# Side-chain substitutions in a minibinder against an Emcibacteraceae response regulator

The target is a response regulator from Emcibacteraceae, possibly a single domain of the full protein.

Target sequence: MNFSNISILVVDDNENMVTLLQAMLTAFGNEQLKVAYSAQDALKIMKNWTPDLIITDWRMKPMGGYEFVKLMRSENNFPECFTPIIVVSAYSEITRVKEAQAVGVNQFLVKPVSPESLYKRIMWTIQHPFQYRLVDGRYVPVFDSSAQNKTLSGRKVKDEDSFVWDIDDEVEGDGIIYN

Starting binder sequence: KKYIFYAPEIGLQVLLAFAVVYAAENGIKDPFTSETLSKAIEKNLEKKKEFLEKYGIYYKEVD

The two are predicted to dock like this:
Amino acid sequence: MNFSNISILVVDDNENMVTLLQAMLTAFGNEQLKVAYSAQDALKIMKNWTPDLIITDWRMKPMGGYEFVKLMRSENNFPECFTPIIVVSAYSEITRVKEAQAVGVNQFLVKPVSPESLYKRIMWTIQHPFQYRLVDGRYVPVFDSSAQNKTLSGRKVKDEDSFVWDIDDEVEGDGIIYN
Amino acid sequence: KKYIFYAPEIGLQVLLAFAVVYAAENGIKDPFTSETLSKAIEKNLEKKKEFLEKYGIYYKEVD
Repeated sequence: MNFSNISILVVDDNENMVTLLQAMLTAFGNEQLKVAYSAQDALKIMKNWTPDLIITDWRMKPMGGYEFVKLMRSENNFPECFTPIIVVSAYSEITRVKEAQAVGVNQFLVKPVSPESLYKRIMWTIQHPFQYRLVDGRYVPVFDSSAQNKTLSGRKVKDEDSFVWDIDDEVEGDGIIYN
Repeated sequence: KKYIFYAPEIGLQVLLAFAVVYAAENGIKDPFTSETLSKAIEKNLEKKKEFLEKYGIYYKEVD
């Protein structure tokens, strides 16, 4: 697996976040990176170029990540409907994981993003092919919550272990529980 | 070789990103040791000079 050979599309309306992600990905050695500052610009880019991976923000204007992912997963958007999608989001937004998975999100990455968390999440995502199920005209990734080593549910239900986790603990750059 | 680095916050993230990929490529468990950082940066200096300057990364070789 060569990081330089995968094509990545970054979608985020925040210029500082785009700059940070672009800097990290380029430092990783990626040579096929494109950036879009809106979901609409991302769709324009994909008319003539199909990324191997999309990294998108969740809260964007005027089209947010939810609507963008929904459009991407349309059965009529072949073959881009199968492109893996990582959402970069604030901790508070991640509490709606099941809603995001239902619309078609493969993986999450919690802000603030660190080089280690970004690299590990990308590598896991591209090395782990998802199966997709057609639901109401959209392809949705299949998650196996019992596996513990897949996607956003990668560990046991945290409420059973809540006393082990201090709510005031800050998770450096990779605050999403991942496998 | 050893280096001293001067970088704004985004430049620090770039240096750490070099170490992360270097460690992954070489089976190193801890990317953030002084030795790993130095080796990762050496690998990238010649090929990435313009990129380093873009992010305000300055370095000085020592001992």

Nothing here has been measured: all structures and all effects on binding are a model's predictions.

## Trial 1: F18M/L45I/F51E

In the starting binder, Phe18 on helix 1 rests against the target's Ala27, and Phe51 on helix 3 covers target residues Ala23, Thr26 and Ala27. Leu45, on helix 2, makes no lasting contact. With F18M/L45I/F51E, the design is predicted to bind worse, and the starting design remains the parent sequence.

Met18 and Glu51 only graze the surface that the rings covered, and Ile45 stays clear. A carboxylate is probably a poor cover for this largely nonpolar patch, though the substitutions cannot be judged separately.

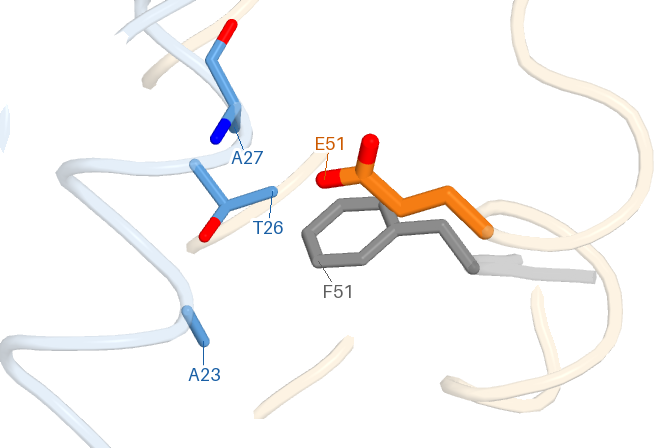
F51E beside target Ala23, Thr26 and Ala27, with the old side chain gray, the new one orange and target residues blue. In every panel, a dashed line is a polar contact in that particular model; some don't hold up in repeat predictions, and the text doesn't count them.

## Trial 2: K48R

The binder's Lys48 lies in a loop and brushes the target's Thr26 and Gly29. K48R scores above the parent sequence and is carried forward.

Arg48 hydrogen-bonds to the backbone of target Thr26 and Ala27, while the binder's Phe51 loses its packing on Ala23. The last turn of a helix exposes carbonyl oxygens, and a guanidinium group can span neighboring acceptors more readily than lysine's amine. Because the charge is unchanged, this geometry is the likely source of the gain.

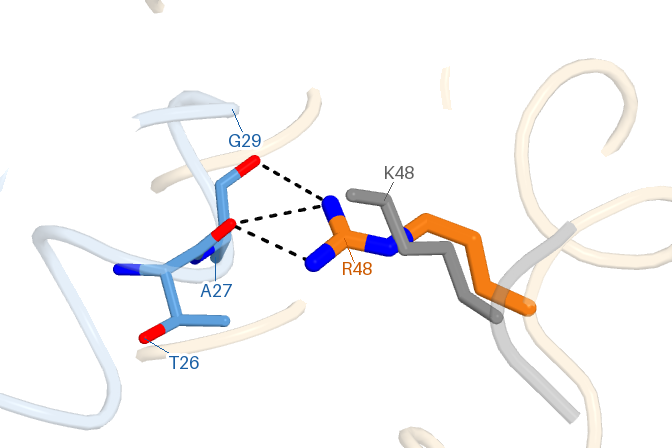
K48R with target Thr26, Ala27 and Gly29.

## Trial 3: F18L

F18L replaces the binder ring that lies against target Ala27. The variant scores about level with the parent sequence, which keeps Phe18.

Leu18 makes the same contact. Covering an alanine methyl group apparently takes nonpolar bulk but does not require an aromatic ring.

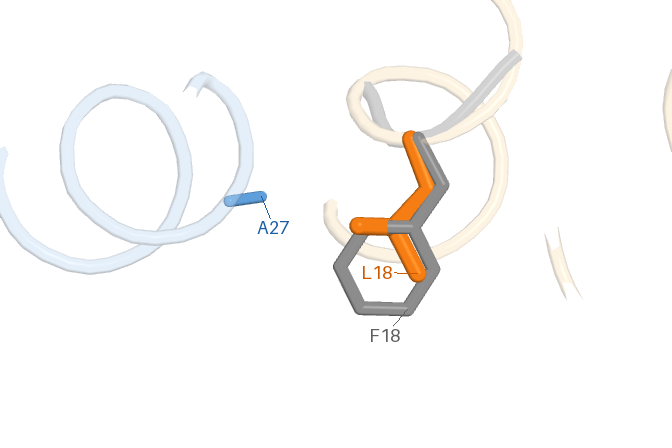
F18L next to target Ala27.

## Trial 4: V14F/A17G/R48K

On binder helix 1, Val14 meets the target's Ala23, and Ala17 sits against its Phe28 and Pro115. V14F/A17G/R48K changes both, along with the arginine bonded to the target backbone. The variant is far less likely to bind, by the model, and is dropped.

The binder adopts a different pose. Phe14 spreads over target Ala23, Thr26 and Ala27, Gly17 makes only glancing contact, and Lys48 lacks the hydrogen bonds. Lysine was already the poorer choice in trial 2, but the ring may also crowd the interface, and glycine both removes a packing methyl group and tends to loosen helices.

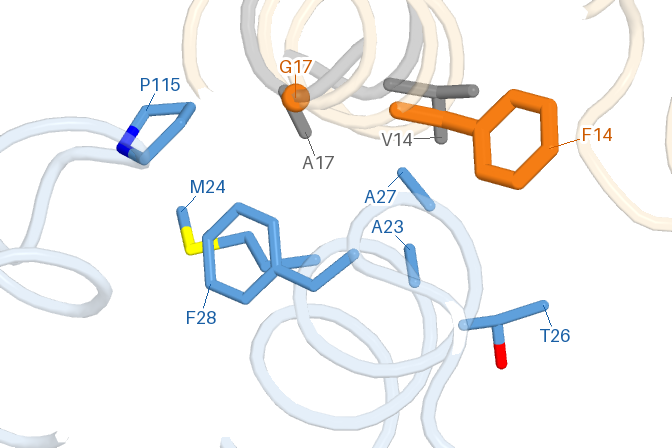
V14F and A17G among target Ala23, Met24, Thr26, Ala27, Phe28 and Pro115.

## Trial 5: L16R

Leu16, on binder helix 1, lies just within reach of the target's Pro115. L16R is predicted to bind better, and this variant becomes the parent sequence.

The pose shifts, and Arg16 settles against Pro115. Its long aliphatic stem can plausibly lie on the proline ring while the charged tip stays in water. Attraction to the target's nearby Glu116 is conceivable, but no salt bridge is evident.

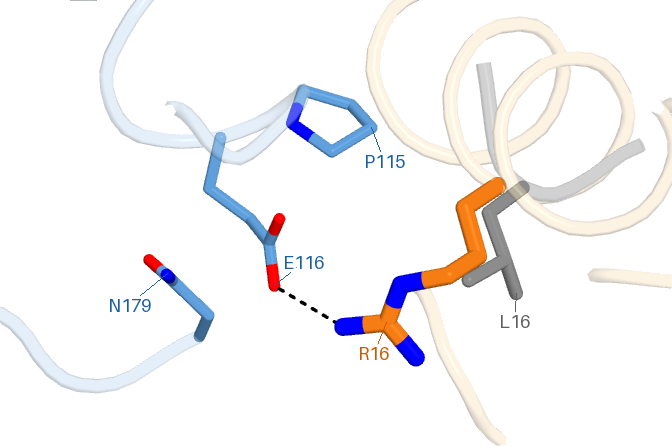
L16R with target Pro115, Glu116 and Asn179.

## Trial 6: I10W/V20E/R48K

The binder's Ile10 fits against target Thr19, Leu20 and Ala23, and its Val20 against Pro115, Glu116 and Tyr119. I10W/V20E/R48K alters these helix 1 residues together with the hydrogen-bonding Arg48. The result scores far below the parent sequence and is set aside.

The model finds no reliable placement for the binder, so new contacts cannot be described. Tryptophan may be too large for its site, Glu20 would bring a negative charge close to target Glu116, and lysine probably forfeits the backbone bonds. Their separate costs are unknown.

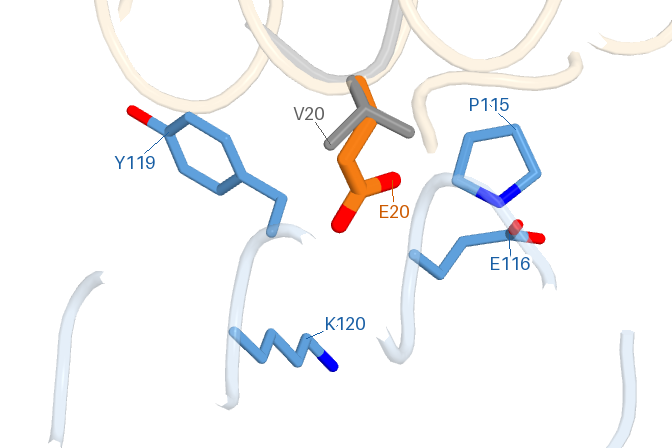
V20E, with the variant laid onto the earlier design's pose, near target Pro115, Glu116, Tyr119 and Lys120.

## Trial 7: V14A

V14A shortens the binder side chain that contacts target Ala23. Predicted binding is much worse, and Val14 stays.

No dependable pose emerges. Alanine suits a helix well, so lost packing is the likelier explanation: opposite a small target residue, the binder must supply the bulk that closes the gap.

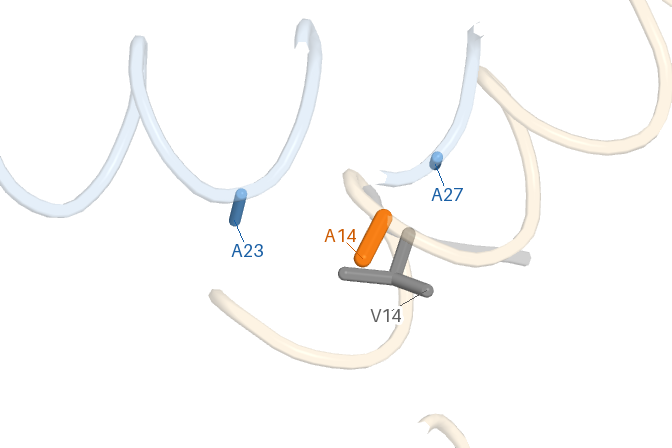
V14A opposite target Ala23 and Ala27.

## Trial 8: A24L

Ala24, further along binder helix 1, touches the target's Tyr119. By the model, A24L makes the design much less likely to bind, and the parent sequence is unchanged.

Leu24 still lies against Tyr119, but the pose shifts. The contacts do not explain so large a loss, although leucine's branched shape may fit awkwardly against the ring.

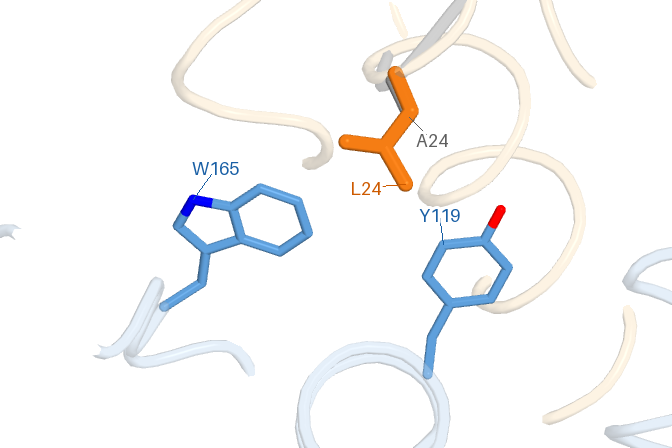
A24L, with the old binder laid onto the new pose, beside target Tyr119 and Trp165.

## Trial 9: A17V

A17V adds two methyl groups where the binder's Ala17 meets target Phe28 and Pro115. The variant falls far below the parent sequence in score and is discarded.

The model cannot position this binder with confidence. The helix probably approaches the target too closely here to admit a β-branched side chain, and valine also favors helices less than alanine does.

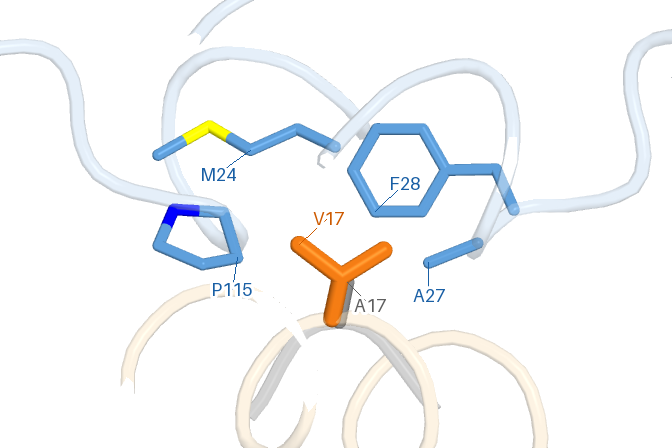
A17V, with the variant laid onto the earlier design's pose, among target Met24, Ala27, Phe28 and Pro115.

## Trial 10: F18L/V21P/F32L

The binder's Phe18 contacts target Ala27, its Val21 lies against Phe28 and Tyr119, and its loop residue Phe32 skims Glu116. F18L/V21P/F32L is predicted to bind far worse and is not retained.

Leu18 and Pro21 keep their predecessors' partners, while Leu32 has no persistent contact. In the shifted pose, binder Ala17 gains target Met24, but Ile10 comes away from Thr19 and Ala23, and Val14 from Ala23. F18L alone was neutral, so suspicion falls on the other substitutions. Proline, which lacks an amide hydrogen, could bend helix 1 and lift its early turns off the target.

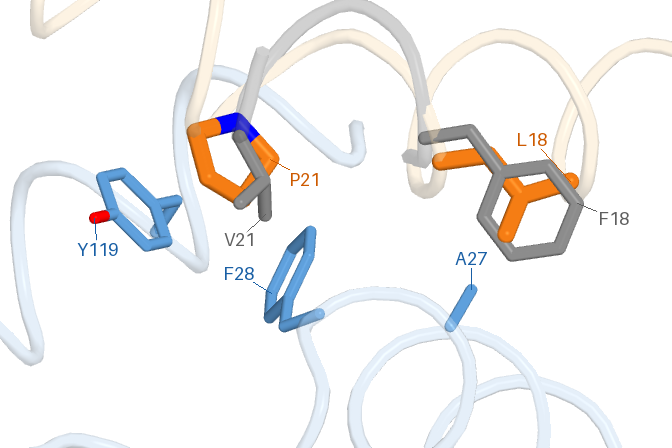
V21P and F18L with target Ala27, Phe28 and Tyr119.

## Trial 11: A24F/I41A/Y55W

The binder's Ala24 touches target Tyr119, and Tyr55 on helix 3 touches target Ala23. Ile41, on helix 2, has no regular partner on the target. A24F/I41A/Y55W is more likely to bind, by the model, and all three substitutions enter the parent sequence.

Phe24 now reaches target Met123 as well as Tyr119, and Trp55 covers Thr19 as well as Ala23. Ala41 remains out of contact. The pose shifts, and binder Arg48 keeps its hydrogen bonds but no longer packs against Ala27. Broader aromatic coverage is a reasonable explanation, and a flat ring might suit position 24 where leucine did not. However, no substitution can be credited individually, and I41A could act through the binder's own fold.

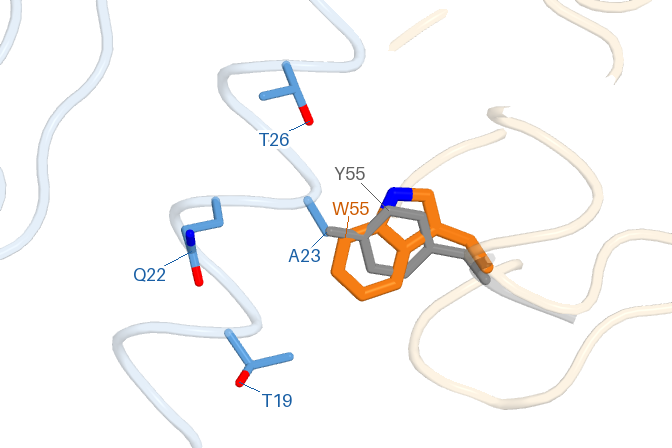
Y55W with target Thr19, Gln22, Ala23 and Thr26.

## Trial 12: I10E/R48S/W55V

Binder residues Ile10 and Trp55 both cover target Thr19 and Ala23, with Ile10 also reaching Leu20, while Arg48 bonds to the backbone of Thr26 and Ala27. I10E/R48S/W55V scores far below the parent sequence, which stands.

The predicted placement is too uncertain to interpret. Glutamate would put a charge on a nonpolar surface, serine is probably too short to reach the backbone, and valine offers much less area than tryptophan. Any of these could contribute.

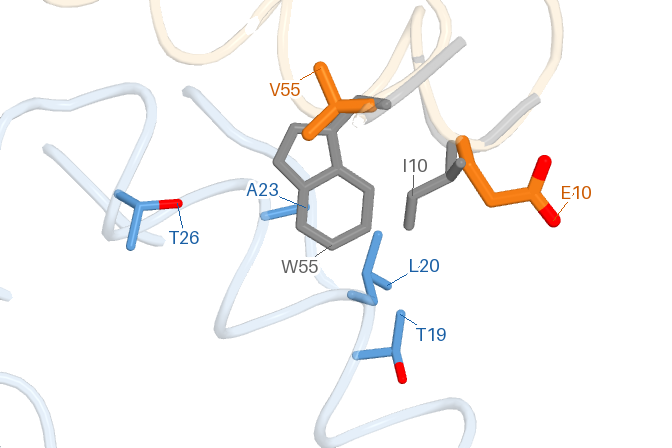
I10E and W55V, with the variant laid onto the earlier design's pose, near target Thr19, Leu20, Ala23 and Thr26.

## Trial 13: V14A

V14A now falls in a parent sequence that carries Phe24, Ala41 and Trp55, and whose Val14 contacts target Ala27 as well as Ala23. The variant is predicted to bind much worse, so valine is kept.

This time a pose is obtained, but it is displaced, and Ala14 scarcely reaches either target alanine. The larger rings elsewhere evidently do not compensate for the lost packing.

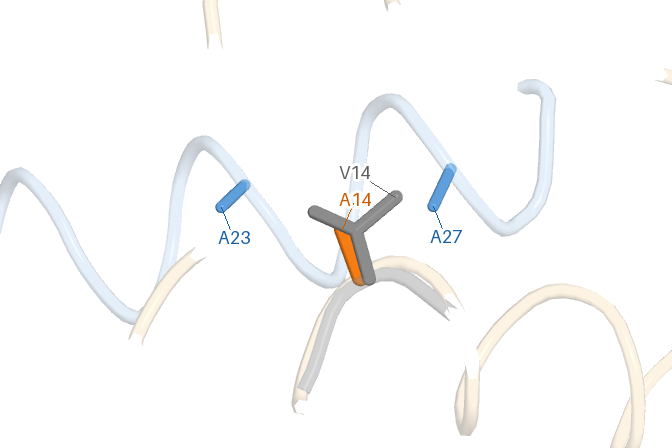
V14A facing target Ala23 and Ala27.

## Trial 14: L12Q

Leu12 belongs to binder helix 1 but has no sustained contact with the target. L12Q leaves predicted binding essentially unchanged and is not adopted.

Gln12 is equally uninvolved. The position probably points away from the binding surface, where a polar, helix-compatible residue costs little.

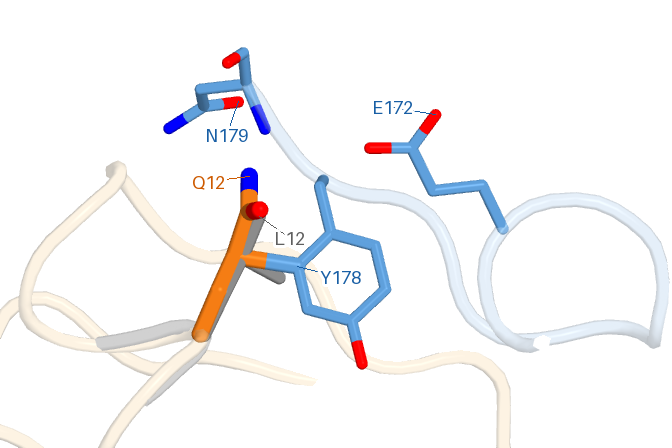
L12Q, with the old binder laid onto the new pose, shown with target Glu172, Tyr178 and Asn179.

## Trial 15: V14A/F32L/K39E

The binder's Val14 lies on target Ala23 and Ala27, its Phe32 rests on Glu116, and its Lys39 on helix 2 makes no stable contact. With V14A/F32L/K39E, the model rates the design far less likely to bind, and the parent sequence is retained.

No trustworthy pose results. V14A alone causes a large loss in this same parent, so the trial says little about the smaller side chain at 32 or the charge reversal at 39.

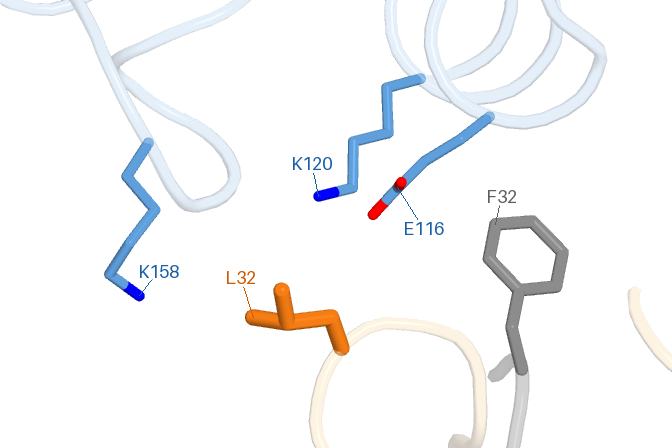
F32L, with the variant laid onto the earlier design's pose, near target Glu116, Lys120 and Lys158.

## The final design

The best design is the one from trial 11, carrying L16R/A24F/I41A/K48R/Y55W. It is predicted to bind far better than the starting design, and its interface is modelled with confidence.

Final binder sequence: KKYIFYAPEIGLQVLRAFAVVYAFENGIKDPFTSETLSKAAEKNLEKRKEFLEKWGIYYKEVD

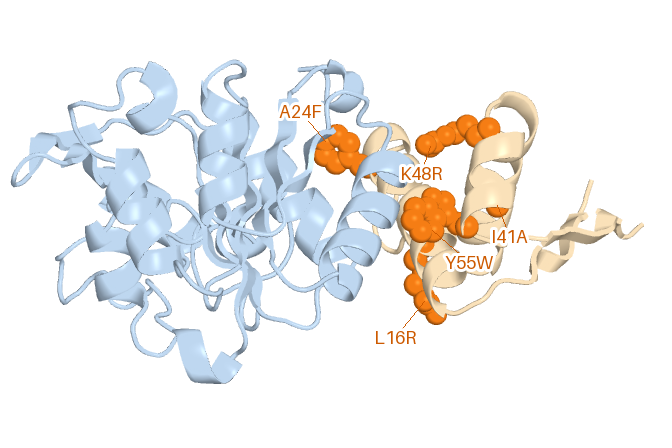
The final complex, with the target pale blue, the binder pale orange and side chains that differ from the start as orange spheres.

## What the target wants from a binder

The predictions favor a binder helix laid along the largely nonpolar surface formed by target residues Thr19 to Phe28 and Pro115 to Met123. Side-chain size appears to matter greatly along that helix: valine is preferred to alanine at binder position 14, and alanine to valine at 17. Ile10, Val20 and Val21 supply further nonpolar packing, and position 18 accepts phenylalanine or leucine. Gln13, against target Leu20, Met24 and Pro115, is untested.

Around this core, the model favors arginine at binder position 48, bonding to the target backbone at Thr26 and Ala27, and at 16, lying on Pro115. The best design also places aromatic rings at 24, 32, 51 and 55, although none is tested in isolation. Position 12 tolerates glutamine.

The clearest substitutions to avoid are V14A, A17V and A24L, each predicted to be very costly alone. Evidence from combined substitutions also argues, less firmly, against glutamate at binder positions 10, 20 and 51, very large rings at 10 and 14, and glycine or proline within the contact helix.